# Changes to a minibinder against a CopG domain protein

The binder covered a surface made of target helices, neighboring strands and a long loop near the C-terminus, where aromatic and aliphatic side chains lay among charged ones. The target was a ribbon-helix-helix CopG domain-containing protein from Chloroflexota, and the binder had 68 residues.

Target sequence: MSLTIDVAPELMNPLQQLATERGESVSTIVEQLIADYLREQRHRLLLDEMERFRSRHAELRTQYEGEFIAMRAGHVLDHDYDGSRLYTRMRERFGDVPVLIVEVTDQPEQQFTRLSRQAVQ

Starting binder: SEEKLKLLKKEIKKLFDAINEKGITITHSQAVELLSKKTKVEPLEIQFGIFDYLGENGYPPFQANYKR

Co-folded model of the target and the binder:
């Protein structure tokens, strides 16, 4: 399916000049911009979900401590004690759709820090 | 794509090398955001890549949560 849109001359003229300088079509440049924008929106949705998880951590901990959960739009879609199995199911079901997969621990967000020779705790 | 995932694996290693060498701490959100900007890989694959890296490279503190 294709879509035709009107673009104001003050945007189109510089865009055509840039396309000529790069040896690309305007449509190639625009498609790349749209793809980048949509990918950024998917990442923003994931970050929002991480914030929702942090805000509901105490509640979710009572139900799922020690498990991985999959969350989207504030809903727990699935859970598993085995993170690899959960990731595999979510990849198969959702592909590129942003789904948060996170281990439910006593911390509201996982942190990555320097390893010691002995485990912390 | 294979090239994007290869880049992701490389960038994850660089991130954890920096964490260990410089003693910095970053959150899961910060790691995902950084890797997204560097690799343009989709969010689920970034999460999986981090999880896979931790398991492959013996990061027991993160895995030790299962022992409790």
């Amino acid at each position: 399916m294709s879509l035709t849109i009107d673009v104001a001359p003050e945007l189109m003229n510089p865009l055509q000049q840039l396309a000529t300088e790069r040896g690309e079509s305007v449509s190639t440049i625009v498609e790349q911009l749209i793809a980048d924008y949509l990918r950024e929106q998917r990442h923003r949705l994931l970050l929002d979900e991480m914030e929702r998880f942090r805000s509901r951590h105490a509640e979710l901990r009572t139900q799922y401590e020690g498990e991985f959960i999959a969350m989207r739009a504030g809903h727990v879609l699935d859970h598993d004690y085995d993170g690899s199995r959960l990731y595999t199911r979510m990849r198969e079901r959702f592909g590129d759709v942003p789904v948060l997969i996170v281990e439910v621990t006593d911390q509201p967000e996982q942190q990555f820090t320097r390893l010691s020779r002995q485990a912390v705790q | 794509s294979e090239e994007k995932l290869k880049l992701l694996k490389k960038e994850i290693k660089k991130l954890f090398d920096a964490i260990n060498e410089k003693g910095i701490t970053i959150t899961h959100s910060q790691a995902v955001e950084l890797l997204s900007k560097k690799t343009k890989v989709e969010p689920l694959e970034i999460q999986f890549g981090i999880f896979d890296y931790l398991g492959e490279n013996g990061y027991p503190p993160f895995q030790a949560n299962y022992k409790r």

All structures and effects on binding were computed, and none was tested experimentally.

## Trial 1: isoleucine 26 to methionine, glutamate 42 to valine

The binder's loop residue Ile26 lay against target Phe112, sharing a backbone hydrogen bond, while Glu42 touched target Arg39 and formed a salt bridge with Arg42. Predicted binding deteriorated. No reliable complex emerged; the lost charge pair or a disturbed loop could have been responsible.

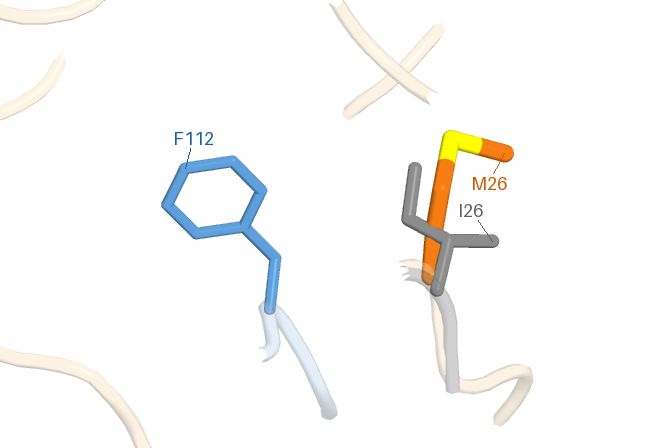
Isoleucine 26 to methionine beside target Phe112, with the old side chain gray, the new one orange and target residues blue. In every panel, a dashed line is a polar contact in that particular model; the description keeps to bonds found in a majority of the models.

## Trial 2: threonine 27 to tyrosine

The binder's loop residue Thr27 touched target Glu109. Tyrosine left predicted affinity about level. It also reached target Gln111, apparently to little benefit, and was not kept.

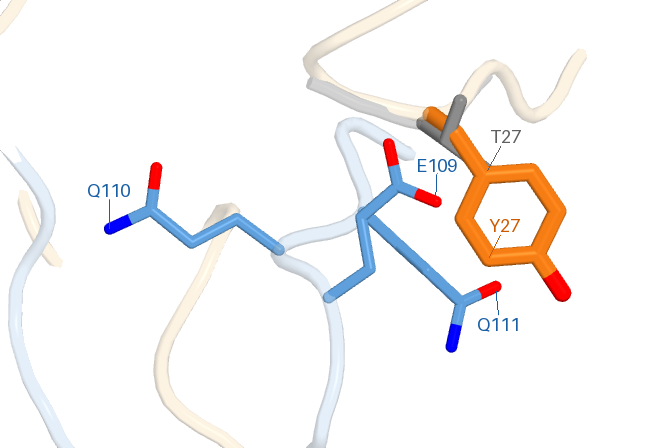
Threonine 27 to tyrosine near target Glu109, Gln110 and Gln111.

## Trial 3: lysine 40 to glycine, phenylalanine 62 to tyrosine

Binder Lys40 sat against the like-charged target Arg39, and Phe62 grazed target Gln110 and Phe112. The variant's modeled binding underperformed the best design so far. Its placement was uncertain. Glycine may have loosened its loop, but the changes were not separated here.

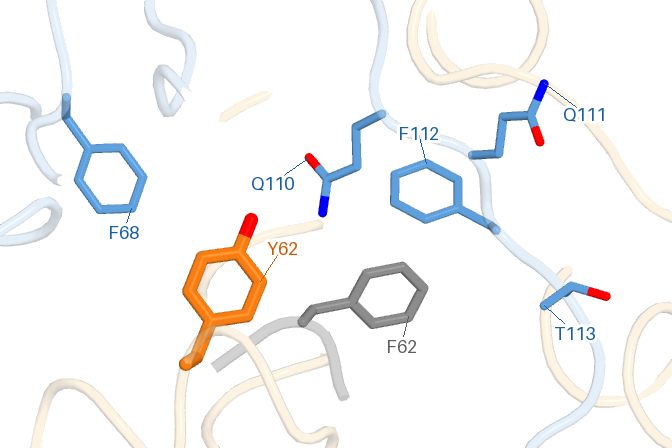
Phenylalanine 62 to tyrosine, laid onto the earlier design's pose, near target Phe68, Gln110 and Phe112.

## Trial 4: glutamate 45 to lysine, arginine 68 to glutamate

Binder Glu45, in helix 3, formed a salt bridge with target Arg91, and the terminal Arg68 brushed target Gln121. This binder was expected to bind less well. It found no dependable position, possibly because lysine faced a like charge in Arg91, though either reversal could have contributed.

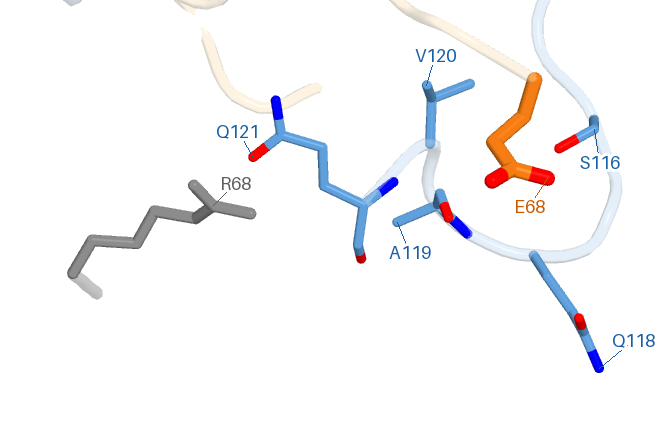
Arginine 68 to glutamate, laid onto the earlier design's pose, near target Val120 and Gln121.

## Trial 5: phenylalanine 51 to isoleucine

Binder Phe51, in helix 3, rested on target Phe68 and Ser84. Predicted binding held steady. Isoleucine still touched Phe68 while binder Phe48 took up contact with Ser84, suggesting that a ring was dispensable. The change was not kept.

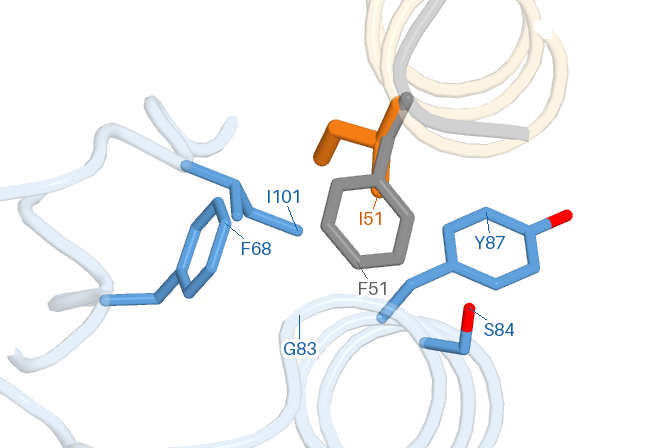
Phenylalanine 51 to isoleucine near target Phe68, Ser84 and Tyr87.

## Trial 6: proline 43 to glutamine

Binder Pro43 began helix 3, nestled against target Arg42, His43 and Leu46. Glutamine brought a predicted loss of affinity. The complex could not be modeled reliably; a long polar side chain may have suited this snug site poorly.

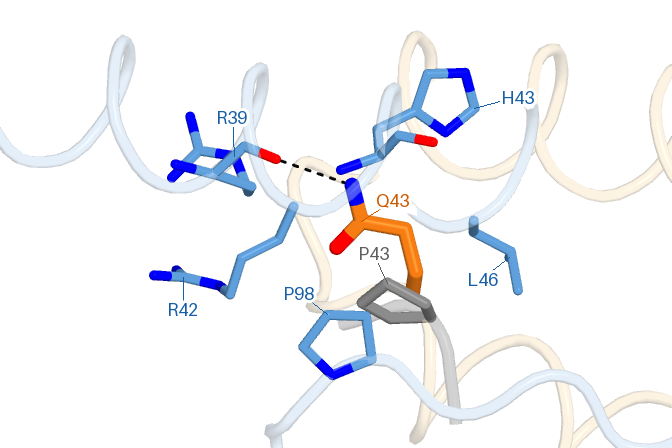
Proline 43 to glutamine near target Arg42, His43 and Leu46.

## Trial 7: valine 41 to threonine, phenylalanine 51 to leucine

The binder's loop residue Val41 had no steady target contact, while Phe51 met target Phe68 and Ser84. Modeled binding paralleled the best design so far. Thr41 made a backbone hydrogen bond to target His43, and Leu51 touched target Phe68 and Gly83, apparently another adequate hydrophobic substitute. Neither was kept.

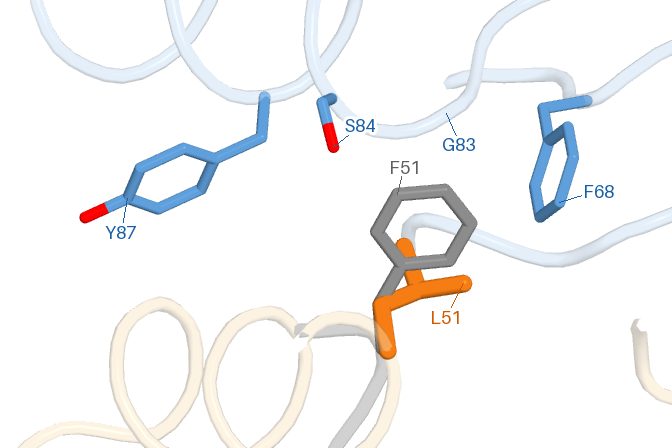
Phenylalanine 51 to leucine near target Phe68 and Gly83.

## Trial 8: proline 43 to alanine

Binder Pro43 held its ring against target Arg42, His43 and Leu46. The alanine variant was predicted to bind more weakly. Its docking was uncertain too. Since both small and long replacements lost ground, proline's shape or rigid backbone probably mattered.

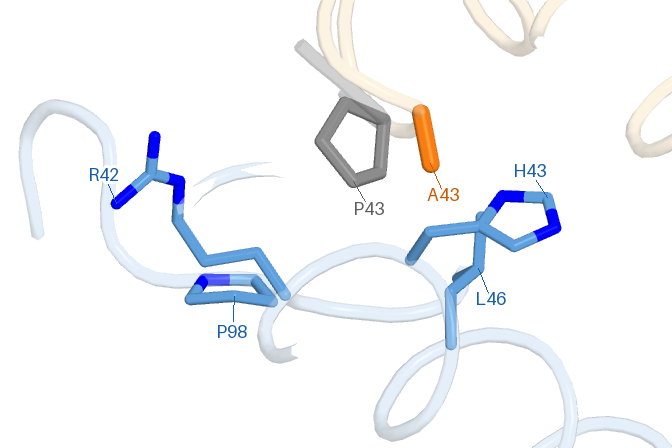
Proline 43 to alanine near target Arg42, His43 and Leu46.

## Trial 9: lysine 22 to methionine, phenylalanine 51 to asparagine

Binder Lys22 only skimmed target Arg114, whereas Phe51 lay on target Phe68 and Ser84. Predicted binding deteriorated sharply. No trustworthy arrangement appeared. A small polar amide beside Phe68 was the likelier cause, although the methionine could not be excluded.

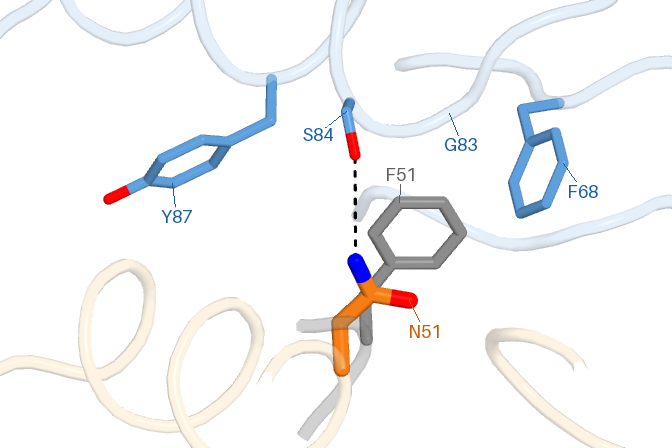
Phenylalanine 51 to asparagine near target Phe68, Ser84 and Tyr87.

## Trial 10: glutamate 45 to arginine

Binder Glu45 paired with target Arg91. Arginine lowered predicted affinity. The binder's placement became unreliable, as with the earlier lysine variant, which suggested that replacing the salt bridge with repulsion was costly by itself.

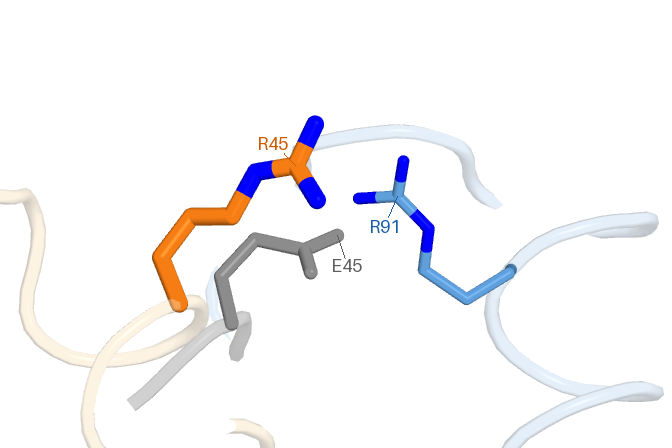
Glutamate 45 to arginine beside target Arg91.

## Trial 11: phenylalanine 16 to leucine

Binder Phe16, in helix 1, leaned on target Phe112. The variant's computed binding fell short of the best design so far. No convincing complex formed in the model, perhaps because leucine could not reproduce the contact between rings.

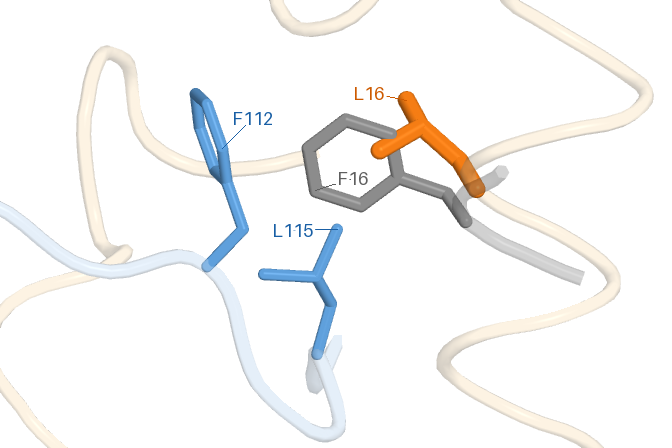
Phenylalanine 16 to leucine near target Phe112 and Leu115.

## Trial 12: serine 36 to leucine

Binder Ser36, in helix 2, touched target His43. With leucine, the binder was expected to outperform the best design so far. Leu36 touched both His43 and target Leu47, plausibly giving that helix face a more suitable nonpolar partner. The change was carried forward.

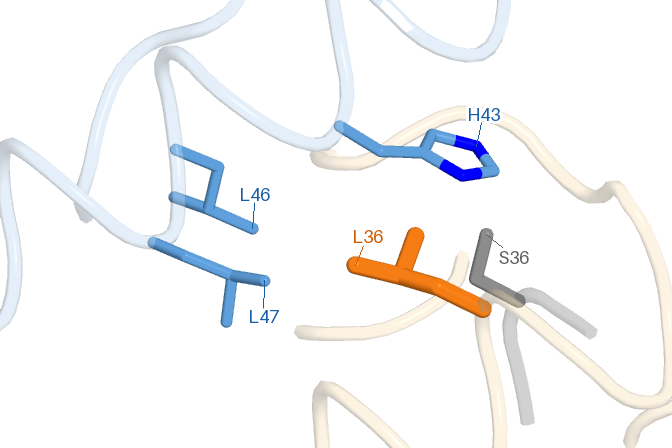
Serine 36 to leucine near target His43, Leu46 and Leu47.

## Trial 13: histidine 28 to tyrosine, phenylalanine 51 to tyrosine

Binder His28, in helix 2, touched target Met50, Gln110 and Phe112 and shared a backbone hydrogen bond with Gln110. Binder Phe51 met target Phe68, Gly83 and Ser84. Predicted binding was essentially unchanged. Both tyrosines hydrogen-bonded to the backbone of target Ile101, but Tyr51 left Gly83 and Ser84, so gains and losses may have canceled. Neither was kept.

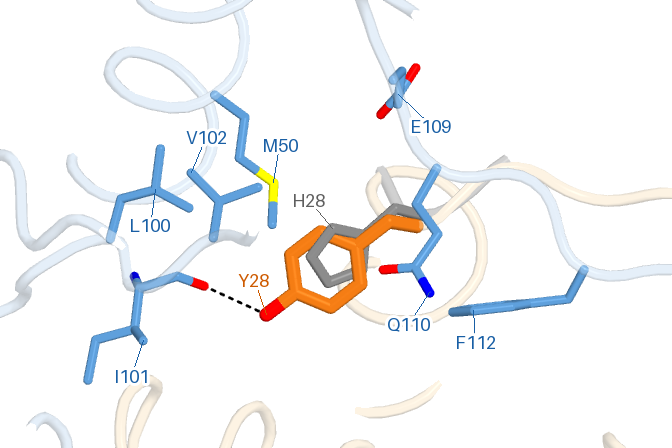
Histidine 28 to tyrosine near target Met50, Ile101, Gln110 and Phe112.

## Trial 14: phenylalanine 16 to isoleucine

Binder Phe16 bore on target Phe112. Isoleucine gave a predicted drop in affinity. It touched target Leu115 instead, and binder Glu21 lost its backbone hydrogen bond to target Arg114. Together with the leucine result, this suggested that hydrophobicity could not replace the ring's shape and reach.

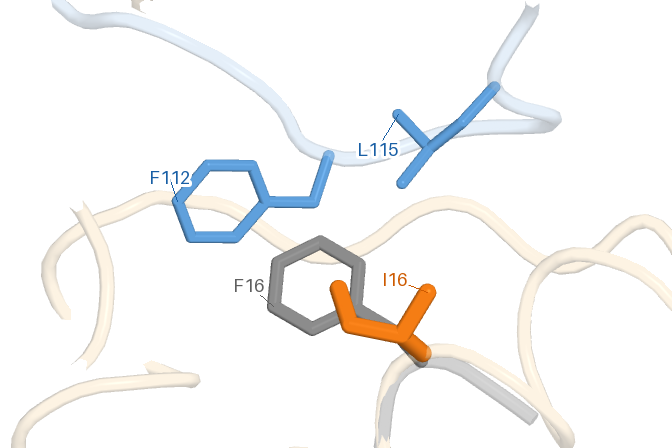
Phenylalanine 16 to isoleucine near target Phe112 and Leu115.

## Trial 15: glutamate 45 to aspartate

Binder Glu45 offered its negative charge to target Arg91. Modeled binding matched the best design so far. Aspartate preserved the salt bridge and hydrogen-bonded to target Tyr87, but lay near the like-charged target Asp96. Charge seemed more important than length, and glutamate stayed.

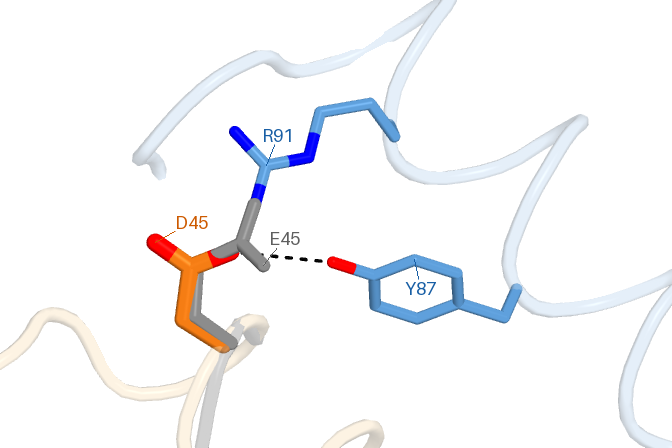
Glutamate 45 to aspartate near target Tyr87 and Arg91.

## Trial 16: phenylalanine 62 to tyrosine

Binder Phe62, in helix 4, had no steady target contact. Tyrosine was predicted to strengthen binding. It settled against target Phe68 and Gln110, a mixed surface that probably suited a ring with a polar tip, and was carried forward. This pointed to the glycine as the liability in trial 3, although the background had since changed.

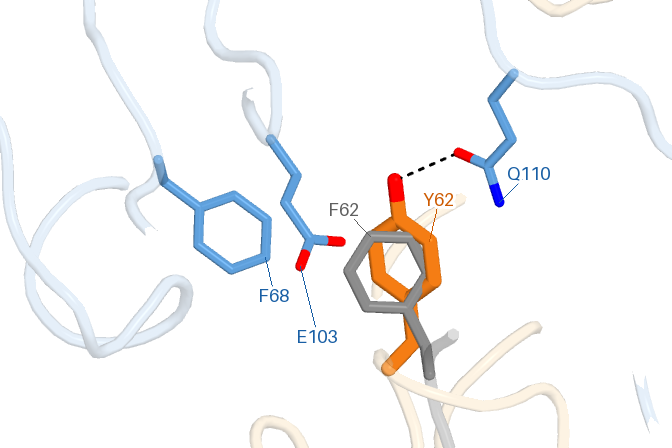
Phenylalanine 62 to tyrosine near target Phe68, Glu103 and Gln110.

## Trial 17: leucine 36 to serine

Binder Leu36 lay against target His43 and Leu47. Restoring serine caused a large predicted loss of affinity. Serine hydrogen-bonded to His43 but left Leu47, and binder Leu44 lost contact with target Met90 as helix 3's contacts rearranged. The hydrogen bond apparently made a poor substitute for a nonpolar side chain.

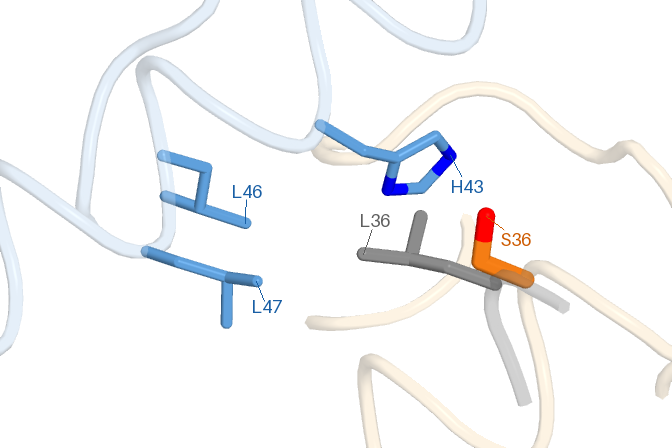
Leucine 36 to serine near target His43 and Leu47.

## Trial 18: leucine 36 to alanine, glutamate 56 to lysine

Binder Leu36 covered target His43 and Leu47, while Glu56, in helix 3, had no steady target contact. The variant's computed binding surpassed the best design so far. Ala36 touched only His43, Lys56 still lacked a steady partner, and binder Lys40 gained a salt bridge to target Asp36.

Reaching Leu47 from position 36 therefore seemed unnecessary. Alanine and leucine are both less polar and more helix-favoring than serine, which might explain the pattern, but neither change could be credited alone. Both were carried forward.

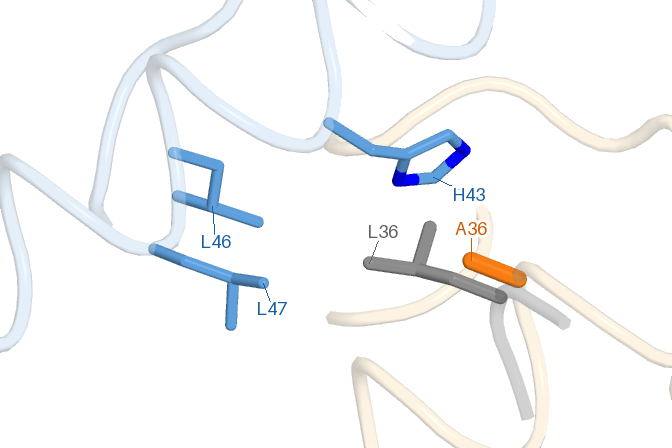
Leucine 36 to alanine near target His43 and Leu47.

## Trial 19: histidine 28 to tyrosine

Binder His28 touched target Met50 and Phe112 and shared a backbone hydrogen bond with Gln110. This time the tyrosine variant was expected to bind less well. Tyr28 retained those contacts, reached target Val102 and hydrogen-bonded to the Ile101 backbone. However, binder Ile46 left target His43, and binder Gln47 left target Tyr87. The larger ring may have displaced helix 3, a cost not evident in trial 13, which had a different background and a companion change. Histidine stayed.

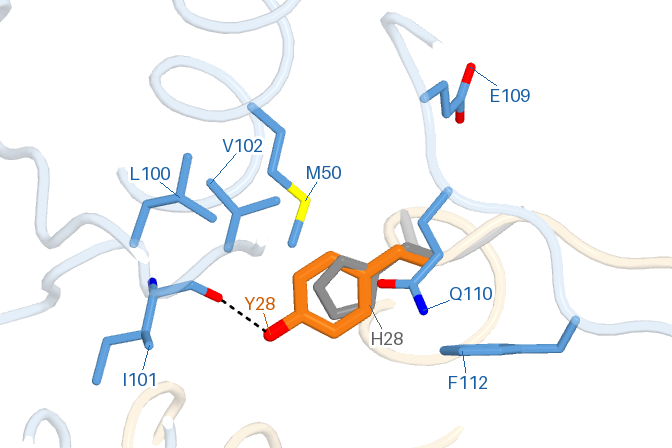
Histidine 28 to tyrosine near target Met50, Ile101, Val102 and Phe112.

## The resulting design

The best design overall came from trial 18 and carried serine 36 to alanine, glutamate 56 to lysine and phenylalanine 62 to tyrosine. It was predicted to bind far better than the start, with a confidently modeled interface.

Final binder: SEEKLKLLKKEIKKLFDAINEKGITITHSQAVELLAKKTKVEPLEIQFGIFDYLGKNGYPPYQANYKR

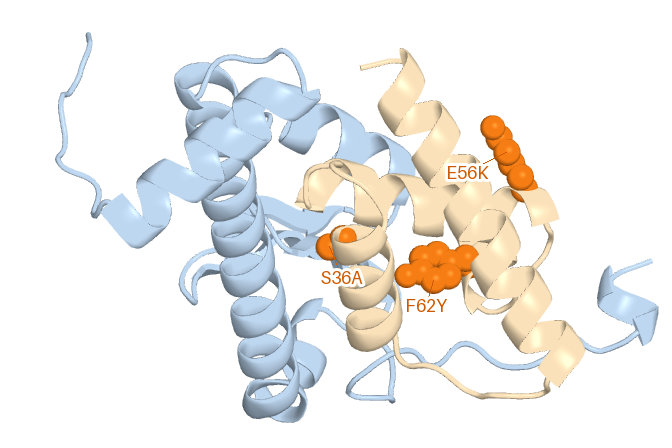
The whole final complex, with the target pale blue, the binder pale orange and side chains differing from the start as orange spheres.

## What the target wanted from a binder

The predictions favored a hydrophobic cradle around target Phe112, including binder Ile19, Ile26, Ile50 and an aromatic Phe16, with backbone hydrogen bonds from binder positions 26 and 28 securing the target's loop. Against target His43, they favored proline at binder position 43 and a nonpolar residue at 36.

Binder helix 3 supplied much of the remaining interface: Leu44 and Phe48 covered target Tyr87, Gln47 hydrogen-bonded to the target backbone at Val99 and Ile101, and position 45 did best with an acid facing target Arg91. Target Phe68 suited a sizable hydrophobic residue at binder position 51 and tyrosine at 62.

On the binder, the predictions argued against positive charge at 45, leucine or isoleucine at 16, serine at 36 and replacing Pro43. More tentatively, they disfavored tyrosine at 28, glycine at 40 and asparagine at 51.